The target was hypoxanthine phosphoribosyltransferase, a bacterial enzyme of purine salvage. Its sequence: MVNEESLLNSTEIVGEPPYQFVKYLDRSVIREHVRALAARMANDFRDKNPVFVGVLRGCFVFMADLVREVNIPCEIDFIKISSYGNGMRAGRIEMKKEVGVDLRGRHVILVDDIVDTGNSWDFLRNHLLEKRPASVTMASMFRKPEAIQSNIPVDYVGMDLPNEFVVGYGLDHAGQWRQLPDLYILKNE

The starting design was a 92-residue minibinder: GKIISMTLYIYRDGNEIIYRLIRGDEELEFSSDFDEDEFDLDEDEILEIDFEFEEDEFIEAAEEIAEEYPEYFDEDAVFIFMFALYYLKGFN

This is the structural model for those sequences.
């Protein structure tokens, strides 16, 4: 008998060589991790009216699911940064979008889709602390192995990823695949 | 799939553009900075957009509205709008 889930997941590969991605993790597993994370946050932030601050752009899928599942009184805002250069030699980070909500005395939860080895979290955390909040909490849906090895501080993690290039659930390649509800890994060849 | 109906209001509040998205009893508001060179909305003007979309096509819905009203949506506003659609469609 053919597994009904395998029939429902007929899209096993997306993209074209040399950037093809193979299905890695089903949306139901992602949902379970988000719900577990939300339950912990709801308990920890009960009666604190936190401000969720999403890091544009990849965070929007995760952040929407998270805030809805936490289901406590809260506020939502967004922040955006850029770094000079197209990657490896970037030495400066600039603010492109500030939060509009007054963060003084507030419990702030910074939300991003993935944490790896970048120092943008240190920059963002320090920037938010300058607003004199009651606290700054760091939350990420995904964490890469190099972030674990480097002891990058993260207060809440949805799940750990392998050392692979992953797309889906907000994660993109060249602006594509963010909308996919499942996770996909770059096909090696 | 399920058809979802929402209303989007867009209006100026000082140096900000306010986007107010409503689905039944649920709503979400977000803003962007007003740019007099790019924005052509009078201070007393309120744009009201009623729309419907299939639940799993929320990205396409956001993009279609942004293309129809390009003077009110920069890249960041489109992504925040996608967030708002995805967030509000998740309520029963």
């Amino acid at each position: 008998m053919v597994n009904e889930e395998s029939l429902l997941n007929s899209t096993e590969i997306v993209g074209e060589p040399p950037y093809q991605f193979v299905k890695y993790l089903d949306r139901s597993v992602i949902r379970e991790h988000v719900r577990a994370l939300a339950a912990r946050m709801a308990n920890d932030f009960r009666d604190k009216n936190p401000v969720f601050v999403g890091v544009l752009r990849g965070c929007f899928v995760f952040m929407a699911d998270l805030v809805r599942e936490v289901n406590i009184p809260c506020e939502i805002d967004f922040i955006k940064i850029s770094s000079y250069g197209n990657g490896m030699r970037a030495g400066r980070i600039e603010m492109k979008k500030e939060v509009g909500v007054d963060l003084r005395g507030r419990h702030v939860i910074l939300v991003d889709d993935i944490v790896d080895t970048g120092n943008s979290w240190d920059f963002l955390r320090n920037h938010l602390l300058e607003k004199r909040p009651a606290s700054v909490t760091m939350a990420s849906m995904f964490r890469k192995p190099e972030a674990i090895q480097s002891n990058i501080p993260v207060d809440y993690v949805g799940m750990d990823l392998p050392n692979e290039f992953v797309v889906g659930y907000g994660l993109d390649h060249a602006g594509q695949w963010r909308q996919l509800p499942d996770l996909y890994i770059l096909k090696n060849e | 799939g399920k058809i979802i109906s929402m209303t989007l209001y867009i209006y100026r509040d000082g140096n900000e553009i306010i986007y107010r998205l409503i689905r039944g009893d649920e709503e979400l508001e977000f803003s962007s900075d007003f740019d007099e060179d790019e924005f052509d909305l009078d201070e007393d003007e309120i744009l009201e957009i009623d729309f419907e979309f299939e639940e799993d096509e929320f990205i396409e819905a956001a993009e279609e509205i942004a293309e129809e009203y390009p003077e009110y949506f920069d890249e960041d506003a489109v992504f925040i709008f996608m967030f708002a659609l995805y967030y509000l469609k998740g309520f029963n």

The site centered on a nonpolar patch formed by the target's helical Phe60, Val61, Met63, Ala64 and Val67, its strand residues Ile76 and Phe78, and loop residue Leu56. Around the patch lay charged residues, including Arg57, Asp65, Arg68, Lys80 and Lys97. The binder met this surface mainly with its second helix, while Phe58 and Ile59 of its first helix reached the target's Phe60 and Gln179, respectively. All structures here, and all judgments of whether binding rose, fell or held, were computed rather than measured.

Carrying F83L, the binder was predicted to bind far worse than the starting design, which remained the working design. Phe83, in the binder's second helix, had nestled among the target's Phe60, Met63, Ala64, Ile76 and Phe78. With leucine there, no reliable placement emerged. Leucine is also hydrophobic, but it is smaller and lacks a flat ring, so it probably could not fill this space.

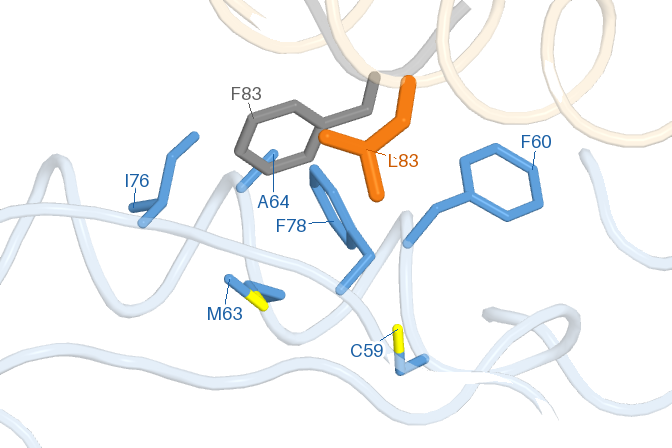
F83L is shown near the target's Phe60, Met63, Ala64, Ile76 and Phe78, with the old side chain gray, the new one orange and target residues blue. The close-ups each come from a single predicted structure, whose polar contacts are dashed; the discussion ignores those that don't recur across predictions.

F91Q was evaluated for its effect on binding, and the prediction was neutral. Phe91, in the binder's terminal loop, had rested against the target's Arg68, whereas glutamine lay against Asp65. Binder Glu26 gained a salt bridge to Arg68 and binder Asp76 reached target Lys97, while binder Tyr86 lost a backbone hydrogen bond to Arg68. These changes may have balanced out, and the edit was not kept.

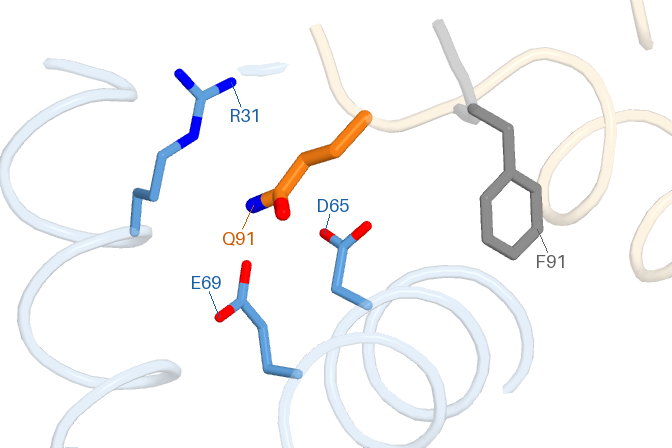
F91Q is shown near the target's Arg31, Asp65 and Glu69, with the old binder laid onto the new pose.

As for Y87W, the binder ended up with weaker predicted binding, and the edit was dropped. Tyr87, in the second helix, had lain against the target's Ala64, Val67 and Arg68, with a backbone hydrogen bond to Arg68. The tryptophan variant could not be placed with certainty. Its larger double ring may have been too bulky to sit against the target's helix.

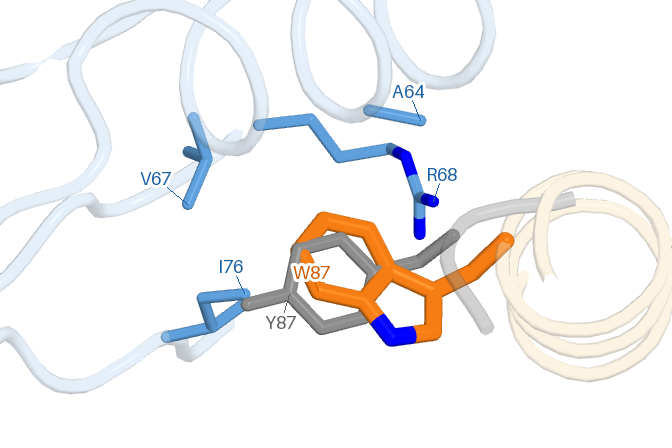
Y87W is shown with the target's Ala64, Val67, Arg68 and Ile76.

The model's output for D76K was impaired binding, so the working design stood. Asp76, early in the binder's second helix, had touched the target's Leu56 and formed a salt bridge with Lys80. Lysine instead paired with the target's Asp77 and leaned on Phe78, and the whole binder shifted. Binder Ile59 gained contact with target Phe60 and Arg178, binder Glu75 moved its packing from Arg57 to Lys80, and binder Tyr87 lost Val67. A positive charge near the target's Lys80 and Lys97 plausibly drove the shift, and the new salt bridge did not make up for it.

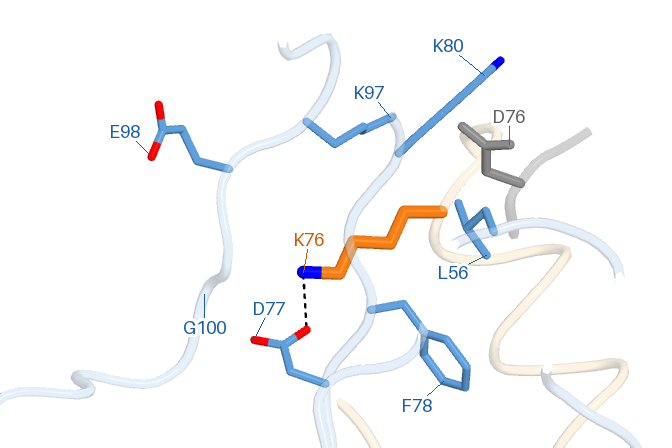
D76K is shown with the target's Leu56, Asp77, Phe78, Lys80 and Lys97.

The call for M82V+Y87E was that predicted binding fell steeply, and neither edit was kept. Both sat in the second helix, where Met82 had only grazed the target's Phe60 and Tyr87 had covered Ala64, Val67 and Arg68. No dependable complex resulted. Glutamate put a charge against nonpolar surface, and valine tends to suit helices poorly, but this variant alone could not apportion the loss.

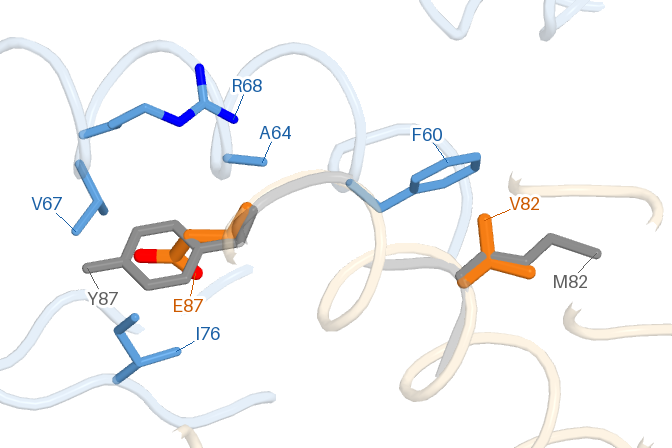
M82V+Y87E is shown near the target's Phe60, Ala64, Val67 and Arg68, with the variant laid onto the earlier design's pose.

L28V+Y87W hurt modelled binding and was also set aside. Leu28, in the binder's third strand, had made only glancing contact with the target's Ile76, and the variant's position on the target was uncertain. Since Y87W alone had produced a similar decline, the tryptophan was enough to explain this one, and little could be learned about the valine.

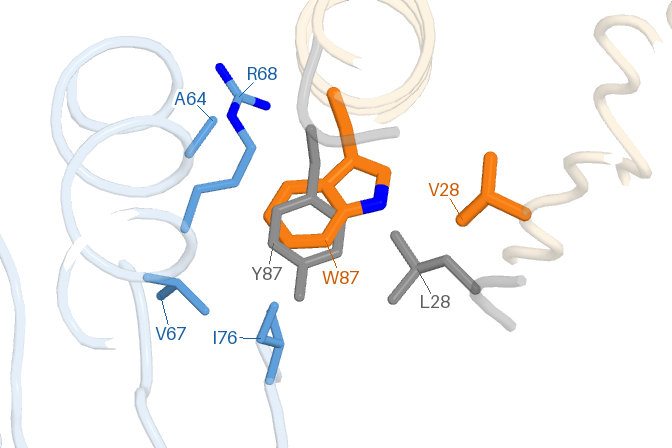
L28V+Y87W is shown with the target's Ala64, Val67, Arg68 and Ile76.

Carrying Y87F, the binder was essentially unchanged in predicted binding, and the working design kept its tyrosine. Phenylalanine made the same contacts with the target's Ala64, Val67 and Arg68, including the backbone hydrogen bond. Because the two residues differ only by a hydroxyl, the useful feature here appeared to be the six-membered ring.

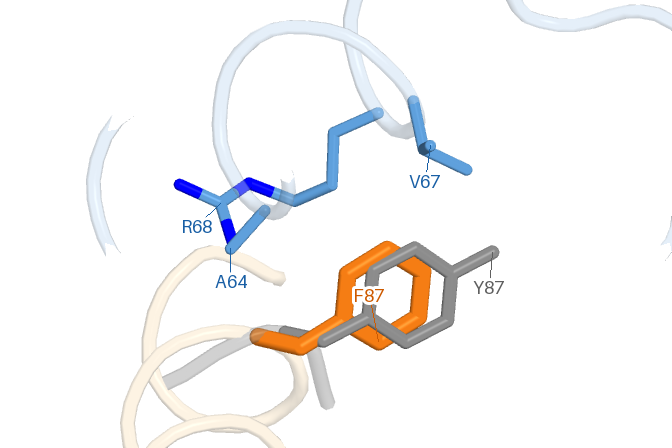
Y87F is shown with the target's Ala64, Val67 and Arg68.

When G90N was evaluated, the computed effect was neutral, and it was not adopted. At the end of the binder's second helix, glycine and asparagine alike only brushed the target's Arg68. Elsewhere, binder Asp76 reached target Lys97 and binder Phe79 reached Arg178, while binder Tyr86 lost its backbone hydrogen bond to Arg68. This position seemed too peripheral for a small polar side chain to matter.

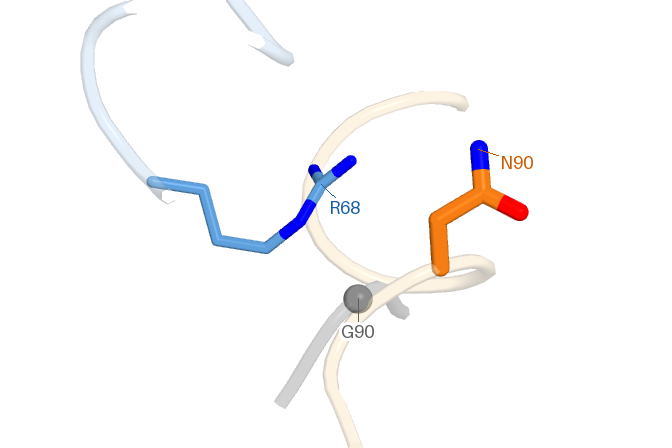
G90N is shown beside the target's Arg68.

As for Y87E on its own, the binder was predicted to bind far worse, and the edit was rejected. The ring's contacts with the target's Ala64, Val67 and Arg68 gave way to no trustworthy arrangement. Glutamate might look like a partner for Arg68, but covering the nonpolar Ala64 and Val67 apparently mattered more. This edit was therefore sufficient to account for the result with M82V+Y87E.

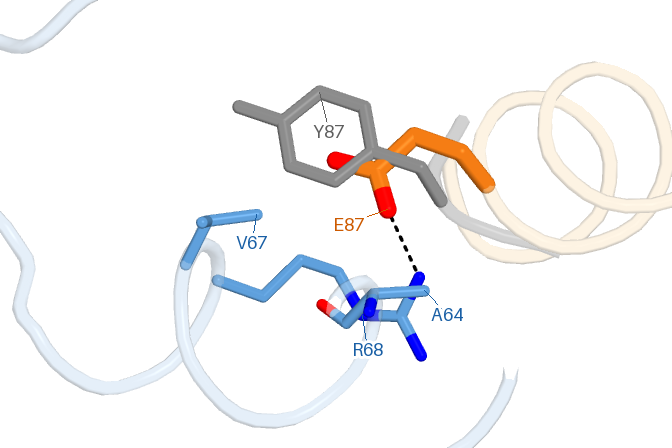
Y87E is shown with the target's Ala64, Val67 and Arg68.

Model output for I80L+F83L indicated severely impaired binding, leaving the working design as it was. Binder Ile80, a helical turn before Phe83, had contacted the target's Phe78, and the double variant found no convincing placement. F83L alone had done comparable damage. Leucine at 80 thus offered no rescue, though its own effect remained unknown.

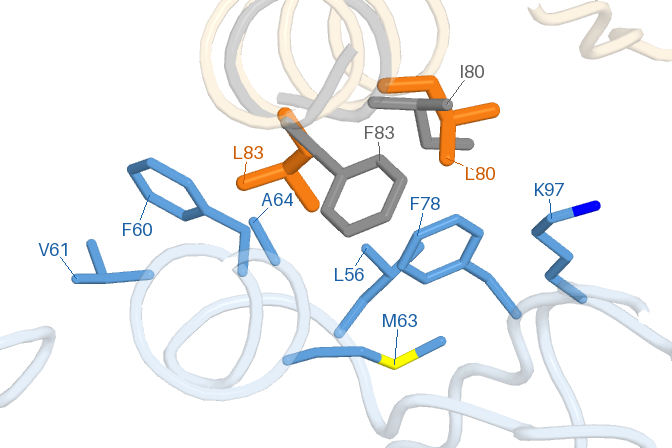
I80L+F83L is shown near the target's Leu56, Phe60, Met63, Ala64 and Phe78, with the variant laid onto the earlier design's pose.

For D56E+F79Y, the call was that predicted binding went up, and this variant became the working design. Asp56, in a binder loop, had made no lasting contact, while the longer glutamate just reached the target's Gln179. In the second helix, Tyr79 lay against the target's Arg57 and Phe60, as Phe79 had. A ring with a polar tip could suit that border between charged and nonpolar surface, but the contacts did not clearly explain the gain, and neither edit was tested alone.

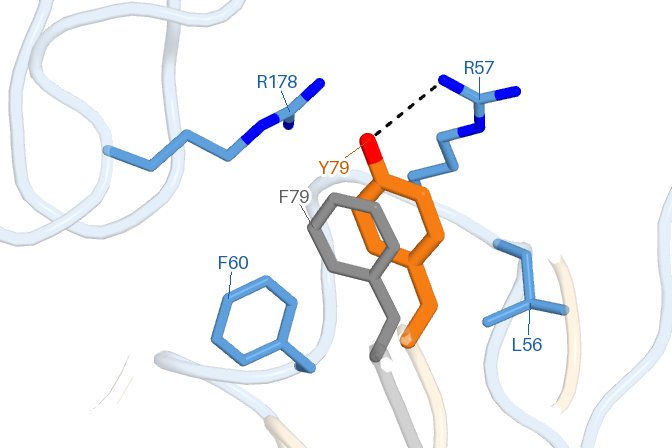
F79Y is shown with the target's Leu56, Arg57, Phe60 and Arg178.

L28Y helped predicted binding greatly and was carried forward along with D56E+F79Y. In the working design, Leu28 of the third strand had no consistent contact with the target, but tyrosine settled against the target's Ile76. Its longer, flat side chain probably bridged a gap that leucine could not, extending the buried surface beside binder Phe83. As a lone edit, it could be credited with the gain.

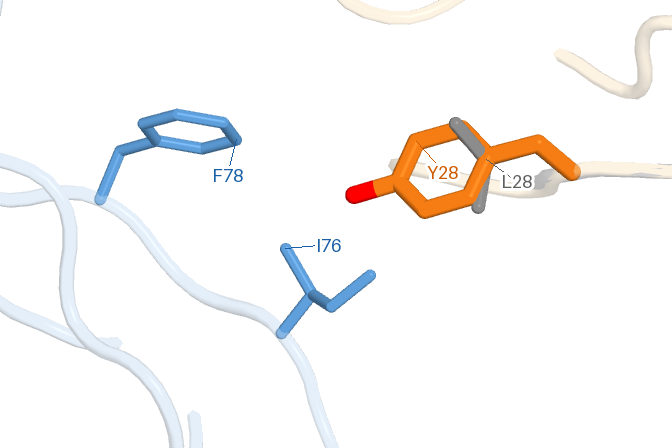
L28Y is shown with the target's Ile76 and Phe78.

Carrying I80T+F83Y, the binder was predicted to bind much worse than the working design, and both edits were discarded. Ile80 had met the target's Phe78, and Phe83 had occupied the middle of the nonpolar patch. The variant yielded no reliable pose. Each edit brought a hydroxyl to hydrophobic surface, where shedding water without finding a hydrogen-bond partner is costly, so either or both could have been responsible.

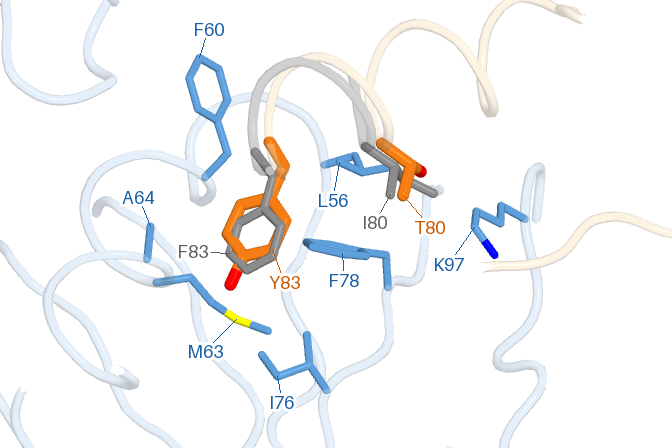
I80T+F83Y is shown with the target's Leu56, Phe60, Met63, Ala64, Ile76 and Phe78.

K2R+E55D+D76S was evaluated next, and the prediction was favorable, making it the working design. Binder loop positions 2 and 55 had no sustained target contact before or after. Asp76 had by now been touching the target's Leu56 and Lys97 as well as pairing with Lys80, and serine kept only Lys97. Meanwhile, binder Glu75 came against Lys80, Ile80 against Leu56 and Ile59 against Arg178. The small, neutral serine may have let its neighbors close in, although no variant isolated it. The lost salt bridge was evidently dispensable, suggesting that D76K had suffered more from lysine's charge or length.

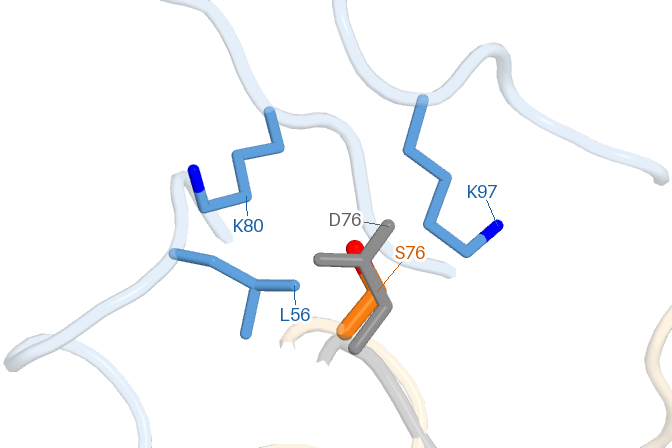
D76S is shown with the target's Leu56, Lys80 and Lys97.

As for I22V+E67K, the binder was expected to bind about as well as before, and the pair was not kept. Position 22, in the binder's second strand, and position 67, in its first helix, made no regular contact with the target in either form. Binder Tyr79 picked up target Leu56 without evident benefit. Distance from the interface likely explained why even a charge reversal was tolerated.

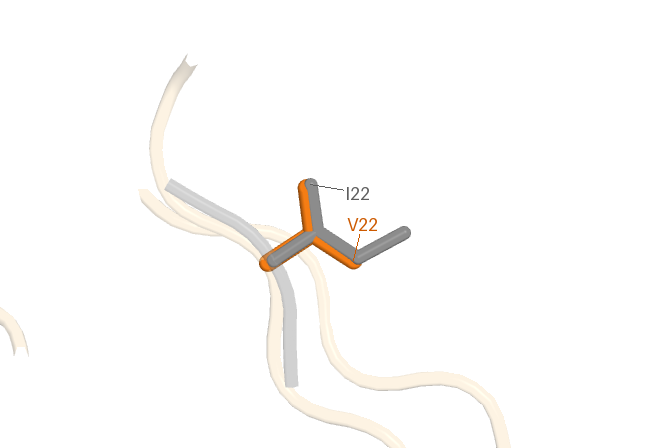
I22V is shown with no target residue close enough to be drawn.

The best design overall carried K2R+L28Y+E55D+D56E+D76S+F79Y and was predicted to bind far better than the start, with a confidently modelled interface: GRIISMTLYIYRDGNEIIYRLIRGDEEYEFSSDFDEDEFDLDEDEILEIDFEFEDEEFIEAAEEIAEEYPEYFDESAVYIFMFALYYLKGFN

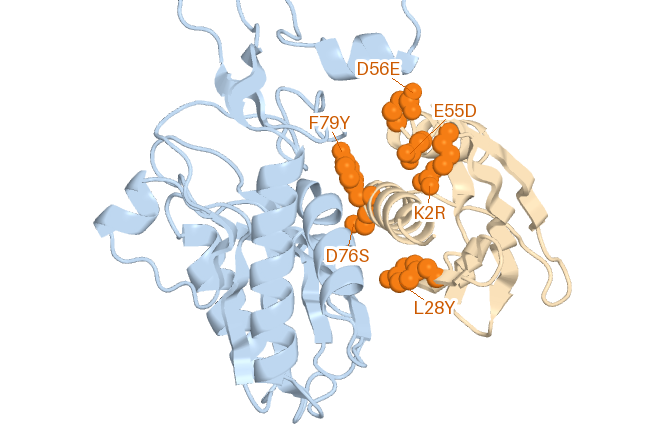
The whole final complex is shown with the target pale blue, the binder pale orange and the side chains that differ from the start as orange spheres.

Taken together, the predictions favored aromatic side chains covering the target's nonpolar patch. Binder position 83 was best served by phenylalanine, and position 87 by tyrosine or phenylalanine over Ala64, Val67 and Arg68. Tyrosine at 28, reaching the target's Ile76, gave the clearest single gain. Around these, the best design kept Ile80 against the target's Leu56 and Phe78, and Tyr79 against Arg57 and Phe60. Binder Phe58, Ile59 and Met82 also contacted Phe60, and binder Tyr86 hydrogen-bonded to Asp65, though these residues were not tested individually.

At the positively charged rim, the favored design paired binder Glu75 with the target's Arg57 and Lys80 and placed a small, neutral serine at 76. Binder positions 90 and 91 tolerated polar replacements, while binder Glu56 ended up near the like-charged target Glu4, a possible liability. The predictions argued against leucine at 83, tryptophan or glutamate at 87, lysine at 76, and adding hydroxyls at 80 and 83 together.